# Reshaping a minibinder against ribosome-binding factor A

A phenylalanine on a helix of ribosome-binding factor A offers a binder a broad aromatic surface, right beside a charged aspartate. The target comes from Alphaproteobacteria, and the binder is a helical protein of 92 residues.

Target sequence: MRVGELVRKELSDILTRGQLADPDLDGVIITVPEVRMTPDLRLASCLVMPLGGAHGERIVKALNRSAKYIRGQVSRRLTLKYMPDLRFVLDTRFDDDDRIGHLLHSPDVQRDIESDD

Starting binder: SLKKIAEKLIRDVKNASYEEMRDILIKAVSKMSPKEILELIIIVKELSGENKALKRLVKTAEKVLKNEKNGKEVKIKLFKILFYFLFIVQNQ

Structure prediction before any mutation:
Amino acid sequence: MRVGELVRKELSDILTRGQLADPDLDGVIITVPEVRMTPDLRLASCLVMPLGGAHGERIVKALNRSAKYIRGQVSRRLTLKYMPDLRFVLDTRFDDDDRIGHLLHSPDVQRDIESDD
Amino acid sequence: SLKKIAEKLIRDVKNASYEEMRDILIKAVSKMSPKEILELIIIVKELSGENKALKRLVKTAEKVLKNEKNGKEVKIKLFKILFYFLFIVQNQ
């Protein structure tokens, strides 16, 4: 229904297949948790989570180098009146959420501000 | 019961946002051991059909369990892998 979600689904399929030519993308599993559209629908900001984290900015740079090629792949699968340009940014929400560790490691005690397990 | 949890996860994540996915997954695995989380990943893969990325994620998860000595880090890493896994499953 929304353009951002349509783009997200197709983009996620393309990136999961791992068949892009750029060597920096070879063998990297990349998911797309969210696509944010500009109000005029001309730009899709694609939040990406590459597995293996240590090279996230390098992977994002490689994605942006391939953005026009990837846009073409998405465009073939969508019948949009106007296909947005793609811009890739690193999704840091998982790594920035320091509470995930606390929530996962409280087997005997639920979340506690003083927990020490 | 892990198969029932896996089936529920696949249903629940179908249209989940980032935040919903995170919360669903934390609730599902918060009480599990790392070994149970790996078993869950494998069952979700079995229920999801053939997919090269899912096969690679299972292998990565197996390496994490074998190679990482810190139990807290193991669980966080397996959670992250399962989180990636569910975004792939969501699109199938």

All structures and effects here come from comparing computed models, not from measurement. Each candidate is built on the current lead, initially the starting binder, and judged against it.

## K80R

Binder Lys80 lies against that phenylalanine, target Phe94, and forms a salt bridge with target Asp95. The K80R variant is predicted to bind no differently from the current lead. Arginine keeps both interactions, so either positive side chain seems to serve. Lysine stays.

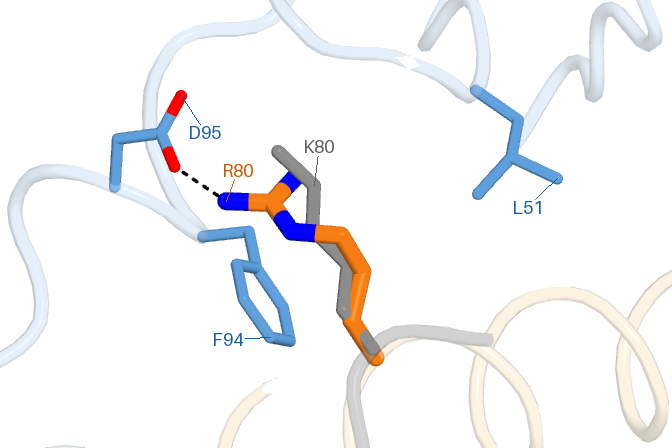
K80R beside target Phe94 and Asp95, with the old side chain gray, the new one orange and target residues blue. The close-ups each come from a single predicted structure, whose polar contacts are dashed; the text counts only contacts that most of the models share.

## T60I

Binder Thr60, in the fourth helix, has no steady target contact. The predicted effect of T60I on binding is neutral. Isoleucine only grazes target Leu51, probably burying too little surface to matter, and is not kept.

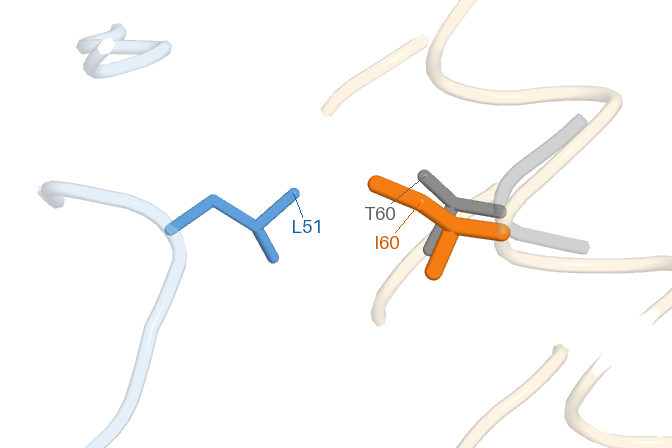
T60I near target Leu51.

## I76Y and F79L

In the binder's fifth helix, Ile76 touches target Gly101 and His105, while Phe79 rests on target Phe94, Ile100 and Leu104. Together, I76Y and F79L make for a better binder in the prediction, and this candidate becomes the lead.

Tyr76 now covers target Phe94 and Leu104 and hydrogen-bonds to Asp95, while Leu79 meets target Leu103. Tyrosine plausibly suits this spot because its ring and hydroxyl match neighboring nonpolar and acidic residues, but neither substitution can be credited alone.

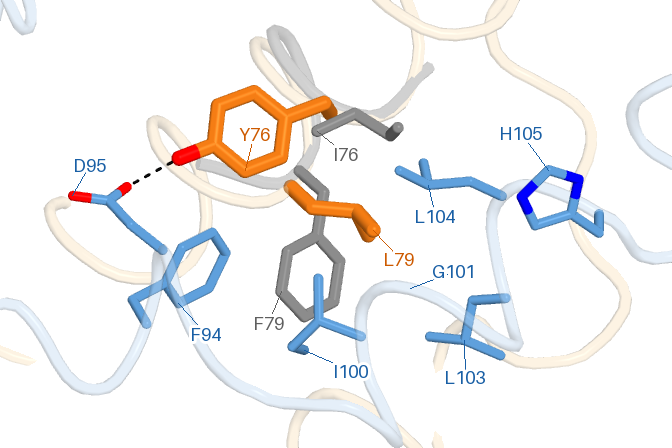
I76Y and F79L among target Phe94, Asp95, Leu103 and Leu104.

## Y18I and I26Q

In the binder's second helix, Tyr18 contacts target Pro33 and Arg93 and hydrogen-bonds to the Phe94 backbone. Binder Ile26 nestles against target Arg99, Ile100 and Leu103. The modelled result for Y18I with I26Q is severely impaired binding, and both are dropped.

The binder cannot be placed reliably, so there are no new contacts to read. Losing the tyrosine's ring and hydroxyl could be responsible, as could putting a polar amide on a largely nonpolar patch.

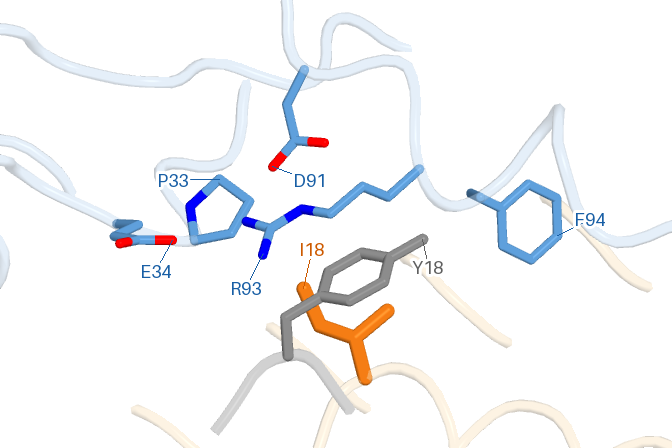
Y18I with target Pro33, Arg93 and Phe94.

## Y84M

Binder Tyr84 sits against target Thr31 and the loop of Met49, Pro50 and Leu51, hydrogen-bonding to that loop's backbone. With Y84M installed, the binder is predicted to be superior, and it takes over as the lead.

Methionine gives up the hydrogen bonds but keeps the packing and reaches target Ile29. Binder Thr60 also settles against target Leu51. A flexible nonpolar chain may fit this surface better than a rigid ring.

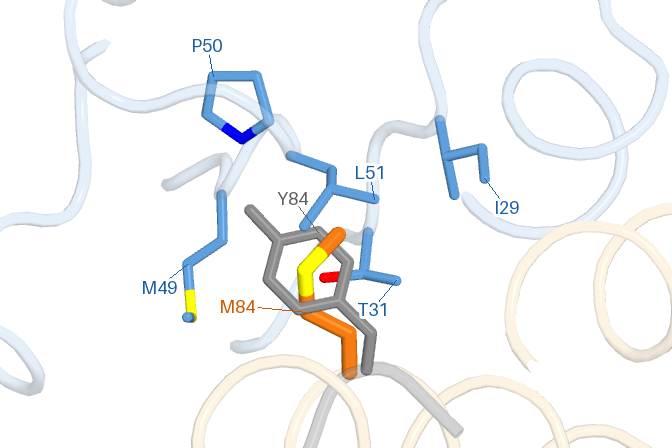
Y84M among target Ile29, Thr31, Met49, Pro50 and Leu51.

## N91L

Near the binder's C-terminus, Asn91 hydrogen-bonds to target Arg8 and the backbone of Lys9. The N91L variant is expected to bind about as well as the current lead. Leucine merely leans on target Lys9, suggesting that those hydrogen bonds add little. Asparagine stays.

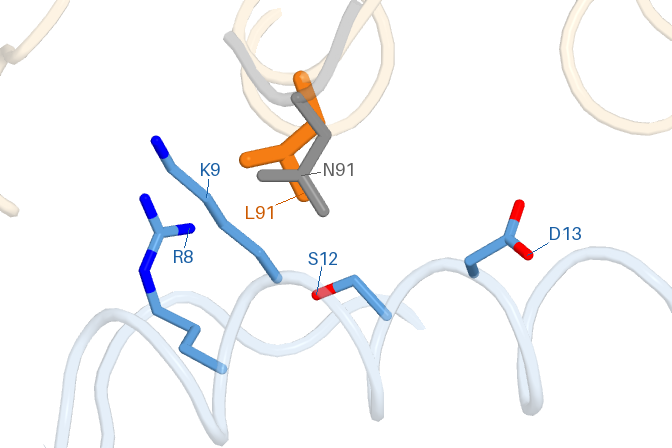
N91L beside target Arg8 and Lys9.

## I26L and N91L

This candidate again replaces binder Asn91, partner of target Arg8 and Lys9, and also changes Ile26, which contacts target Arg99, Ile100 and Leu103. The computed effect of I26L with N91L is neutral, and neither is kept.

Leu91 again touches target Lys9, while Leu26 only brushes its neighbors. Since N91L alone changes little, looser nonpolar packing at 26 appears tolerable.

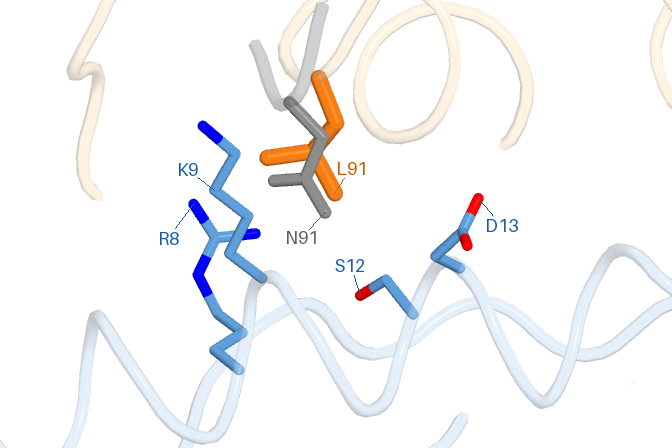
N91L, from the paired candidate, near target Arg8 and Lys9.

## P34F and E36K

In the binder's third helix, Pro34 contacts target Val109 and Asp112, and Glu36 grazes target Arg111 and Asp112. P34F and E36K make for an essentially unchanged binder in the prediction, so the lead stands.

Phe34 scarcely reaches target Asp108, while Lys36 lies along target Ile113 and Glu114. Contacts near the target's C-terminus may be too peripheral to count for much.

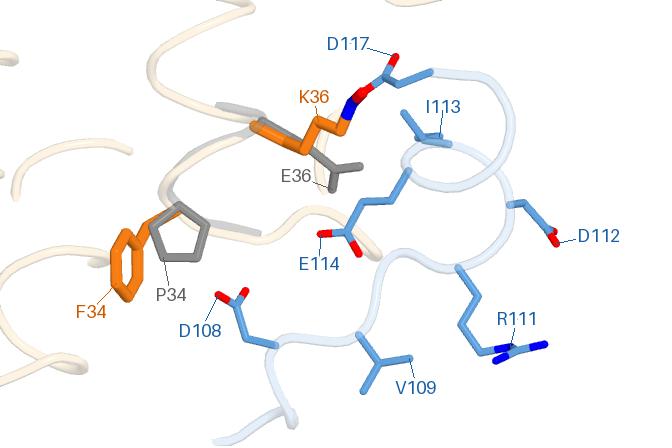
P34F and E36K near target Asp108, Val109, Asp112, Ile113 and Glu114.

## K75E and M84D

Binder Lys75 hydrogen-bonds to the backbone of target Leu103 and touches Leu104 and Val109. Binder Met84 spans target Ile29, Thr31 and the Met49 loop. The modelled result for K75E with M84D is impaired binding, and both are discarded.

Glu75 retains only target Leu104. Asp84 hydrogen-bonds to target Thr31 and still touches Leu51, but loses Ile29, Met49 and Pro50. A short, charged side chain on this nonpolar surface is a likely cost, though K75E may contribute.

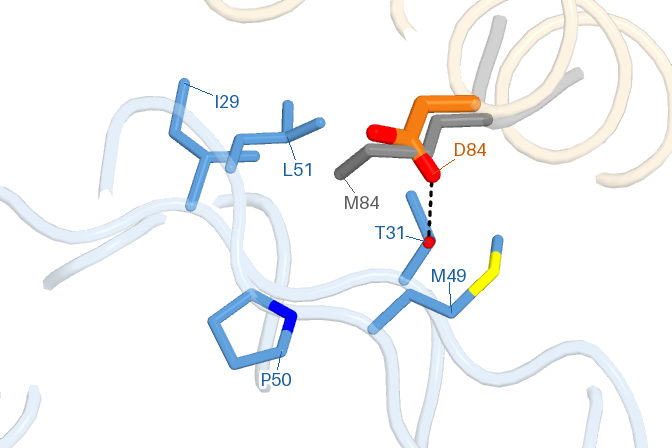
M84D among target Ile29, Thr31, Met49, Pro50 and Leu51.

## I26M and F83Y

Binder Ile26 meets target Arg99, Ile100 and Leu103, and binder Phe83 rests on target Met49 and Phe94. With I26M and F83Y installed, the binder is predicted to be far inferior, and the lead is retained.

Met26 loses target Leu103, Tyr83 keeps the same partners, and binder Tyr18 loses its hydrogen bond to the target Phe94 backbone. These modest shifts do not readily explain so large a drop. Burying the new hydroxyl might be costly, but that is not tested alone.

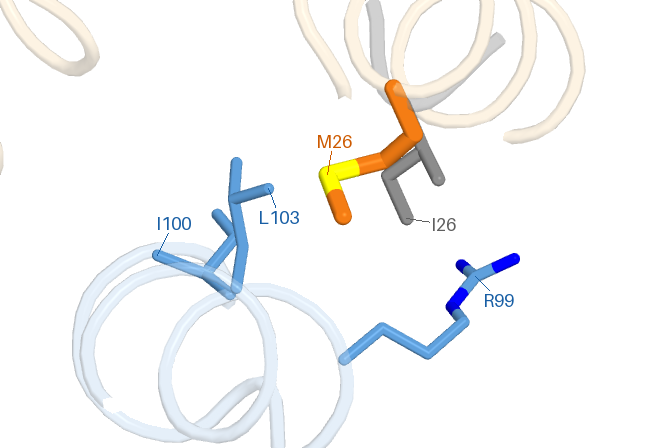
I26M beside target Arg99, Ile100 and Leu103.

## K75L and F83I

Binder Lys75 engages target Leu103, Leu104 and Val109, while Phe83 covers target Met49 and Phe94. The variant with K75L and F83I is predicted to be on a par with the current lead and is not adopted.

Leu75 loses the backbone hydrogen bond but adds target Ile113. Ile83 keeps only target Phe94, and binder Tyr18 finds hydrogen bonds to target Asp97 and the Arg93 backbone. Gains and losses may cancel.

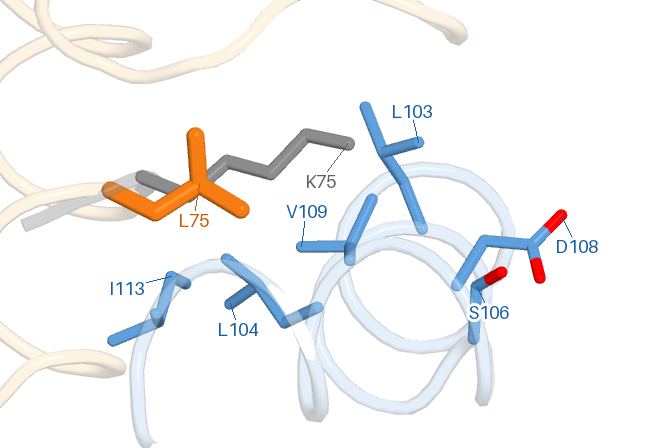
K75L near target Leu103, Leu104, Val109 and Ile113.

## K80E and N91R

Binder Lys80 touches target Met49 and Phe94 and pairs with Asp95, while Asn91 hydrogen-bonds to target Arg8 and Lys9. The predicted effect of K80E with N91R is a large reduction in binding, so neither carries forward.

Glu80 replaces the salt bridge with a negative charge close to target Asp95. Arg91 pairs with target Glu5 but sits near the positive Arg8. Repulsion at either position could explain the loss.

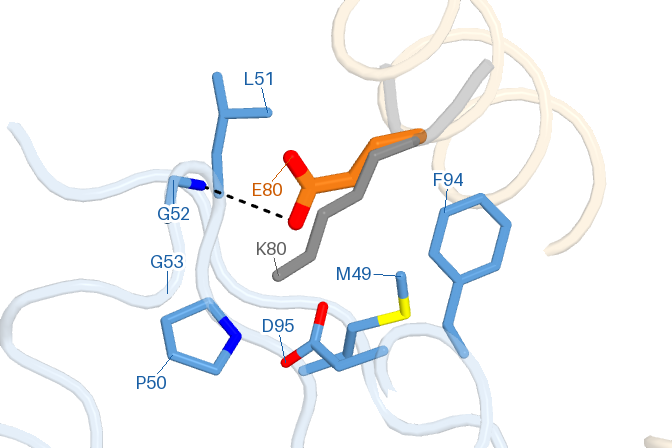
K80E beside target Met49, Leu51, Phe94 and Asp95.

## K31E and P34I

Lys31, in a binder loop, skims target Asp108 and Arg111, and Pro34 contacts target Val109 and Asp112. K31E and P34I leave predicted binding about the same, and the lead stands.

Glu31 has no lasting contact. Ile34 touches target Asp112 and Ile113 and hydrogen-bonds to Asp112 through its backbone, which proline's nitrogen cannot do. Again, this edge seems to contribute little.

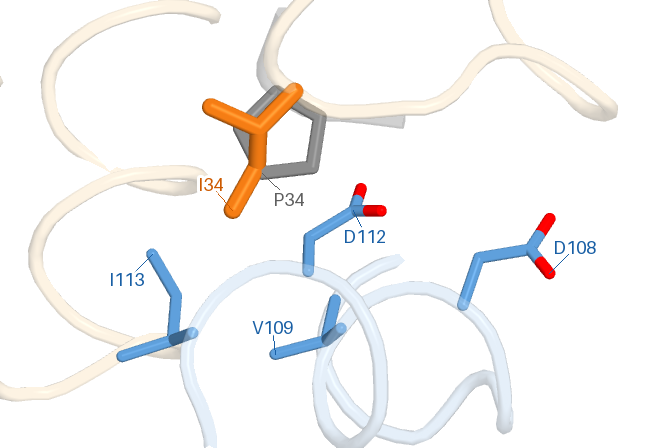
P34I near target Asp112 and Ile113.

## N91D

Binder Asn91 offers a neutral amide to target Arg8 and the Lys9 backbone. The modelled result for N91D is unaltered binding. Aspartate forms a salt bridge with target Arg8 and a hydrogen bond to Ser12, but competition from water may offset their value. It is not kept.

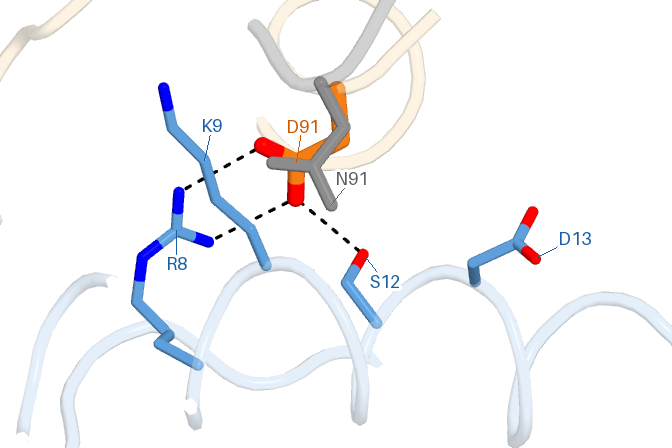
N91D beside target Arg8, Lys9 and Ser12.

## K80R and F85L

Binder Lys80 contacts target Met49, Phe94 and Asp95, whereas Phe85 has no steady target partner. With K80R and F85L installed, the binder is predicted to be superior and becomes the lead.

Arg80 keeps those contacts and adds a hydrogen bond to the backbone of target Pro50, while Leu85 stays off the interface. K80R was neutral in the starting binder, so the substitutions adopted since may let arginine reach the loop. An indirect effect of F85L is also possible.

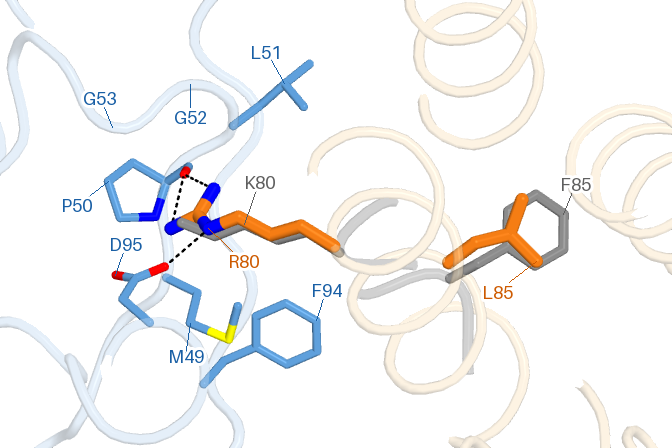
K80R and F85L, with target Met49, Pro50, Phe94 and Asp95.

## L25R and R80Q

Binder Leu25 touches target Phe94, and Arg80 links target Phe94 and Asp95 to Met49 and Pro50. The variant with L25R and R80Q is predicted to bind far more weakly than the current lead and is set aside.

Arg25 keeps target Phe94, reaches Ile100 and forms a salt bridge with Asp97, but Gln80 retains only Phe94. Losing the positive charge at 80 is a plausible cause, although arginine at 25 may also disturb the fit.

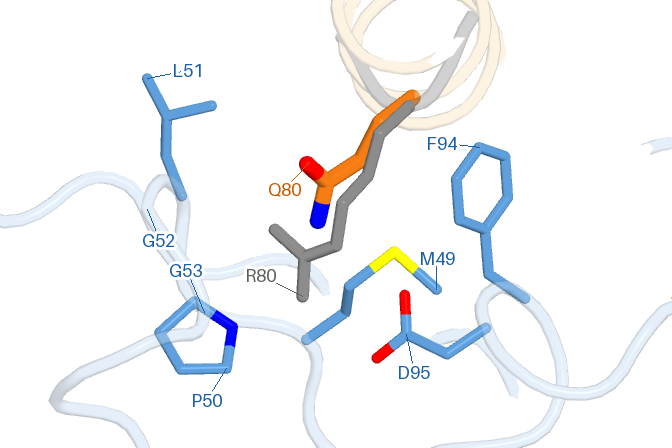
R80Q beside target Met49, Pro50, Phe94 and Asp95.

## The resulting design

The best design carries I76Y, F79L, K80R, Y84M and F85L. It is predicted to bind far better than the starting binder, with a confidently modelled interface.

Final binder: SLKKIAEKLIRDVKNASYEEMRDILIKAVSKMSPKEILELIIIVKELSGENKALKRLVKTAEKVLKNEKNGKEVKYKLLRILFMLLFIVQNQ

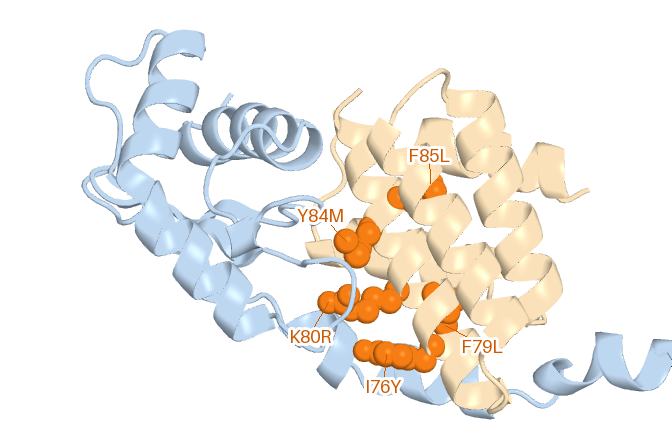
The final complex, with the target pale blue, the binder pale orange and side chains that differ from the start as orange spheres.

## What the predictions favor

The predictions favor a binder that surrounds target Phe94, using Tyr18 and Leu25 from the second helix and Tyr76, Arg80 and Phe83 from the fifth. Target Asp95 is best met by a positive side chain at binder position 80, with the Tyr76 hydroxyl alongside. Nonpolar residues suit the flanks: isoleucine or leucine at 26 and leucine at 79 toward target Leu103, and methionine at 84 across target Ile29, Thr31 and the Met49 loop. The tested changes at binder positions 31, 34, 36 and 60 offer little, as do leucine and aspartate at 91.

The warnings all come from paired substitutions, so individual blame is uncertain. The predictions argue against removing or reversing the charge at 80, placing an acid at 84, combining Y18I with I26Q, and combining I26M with F83Y.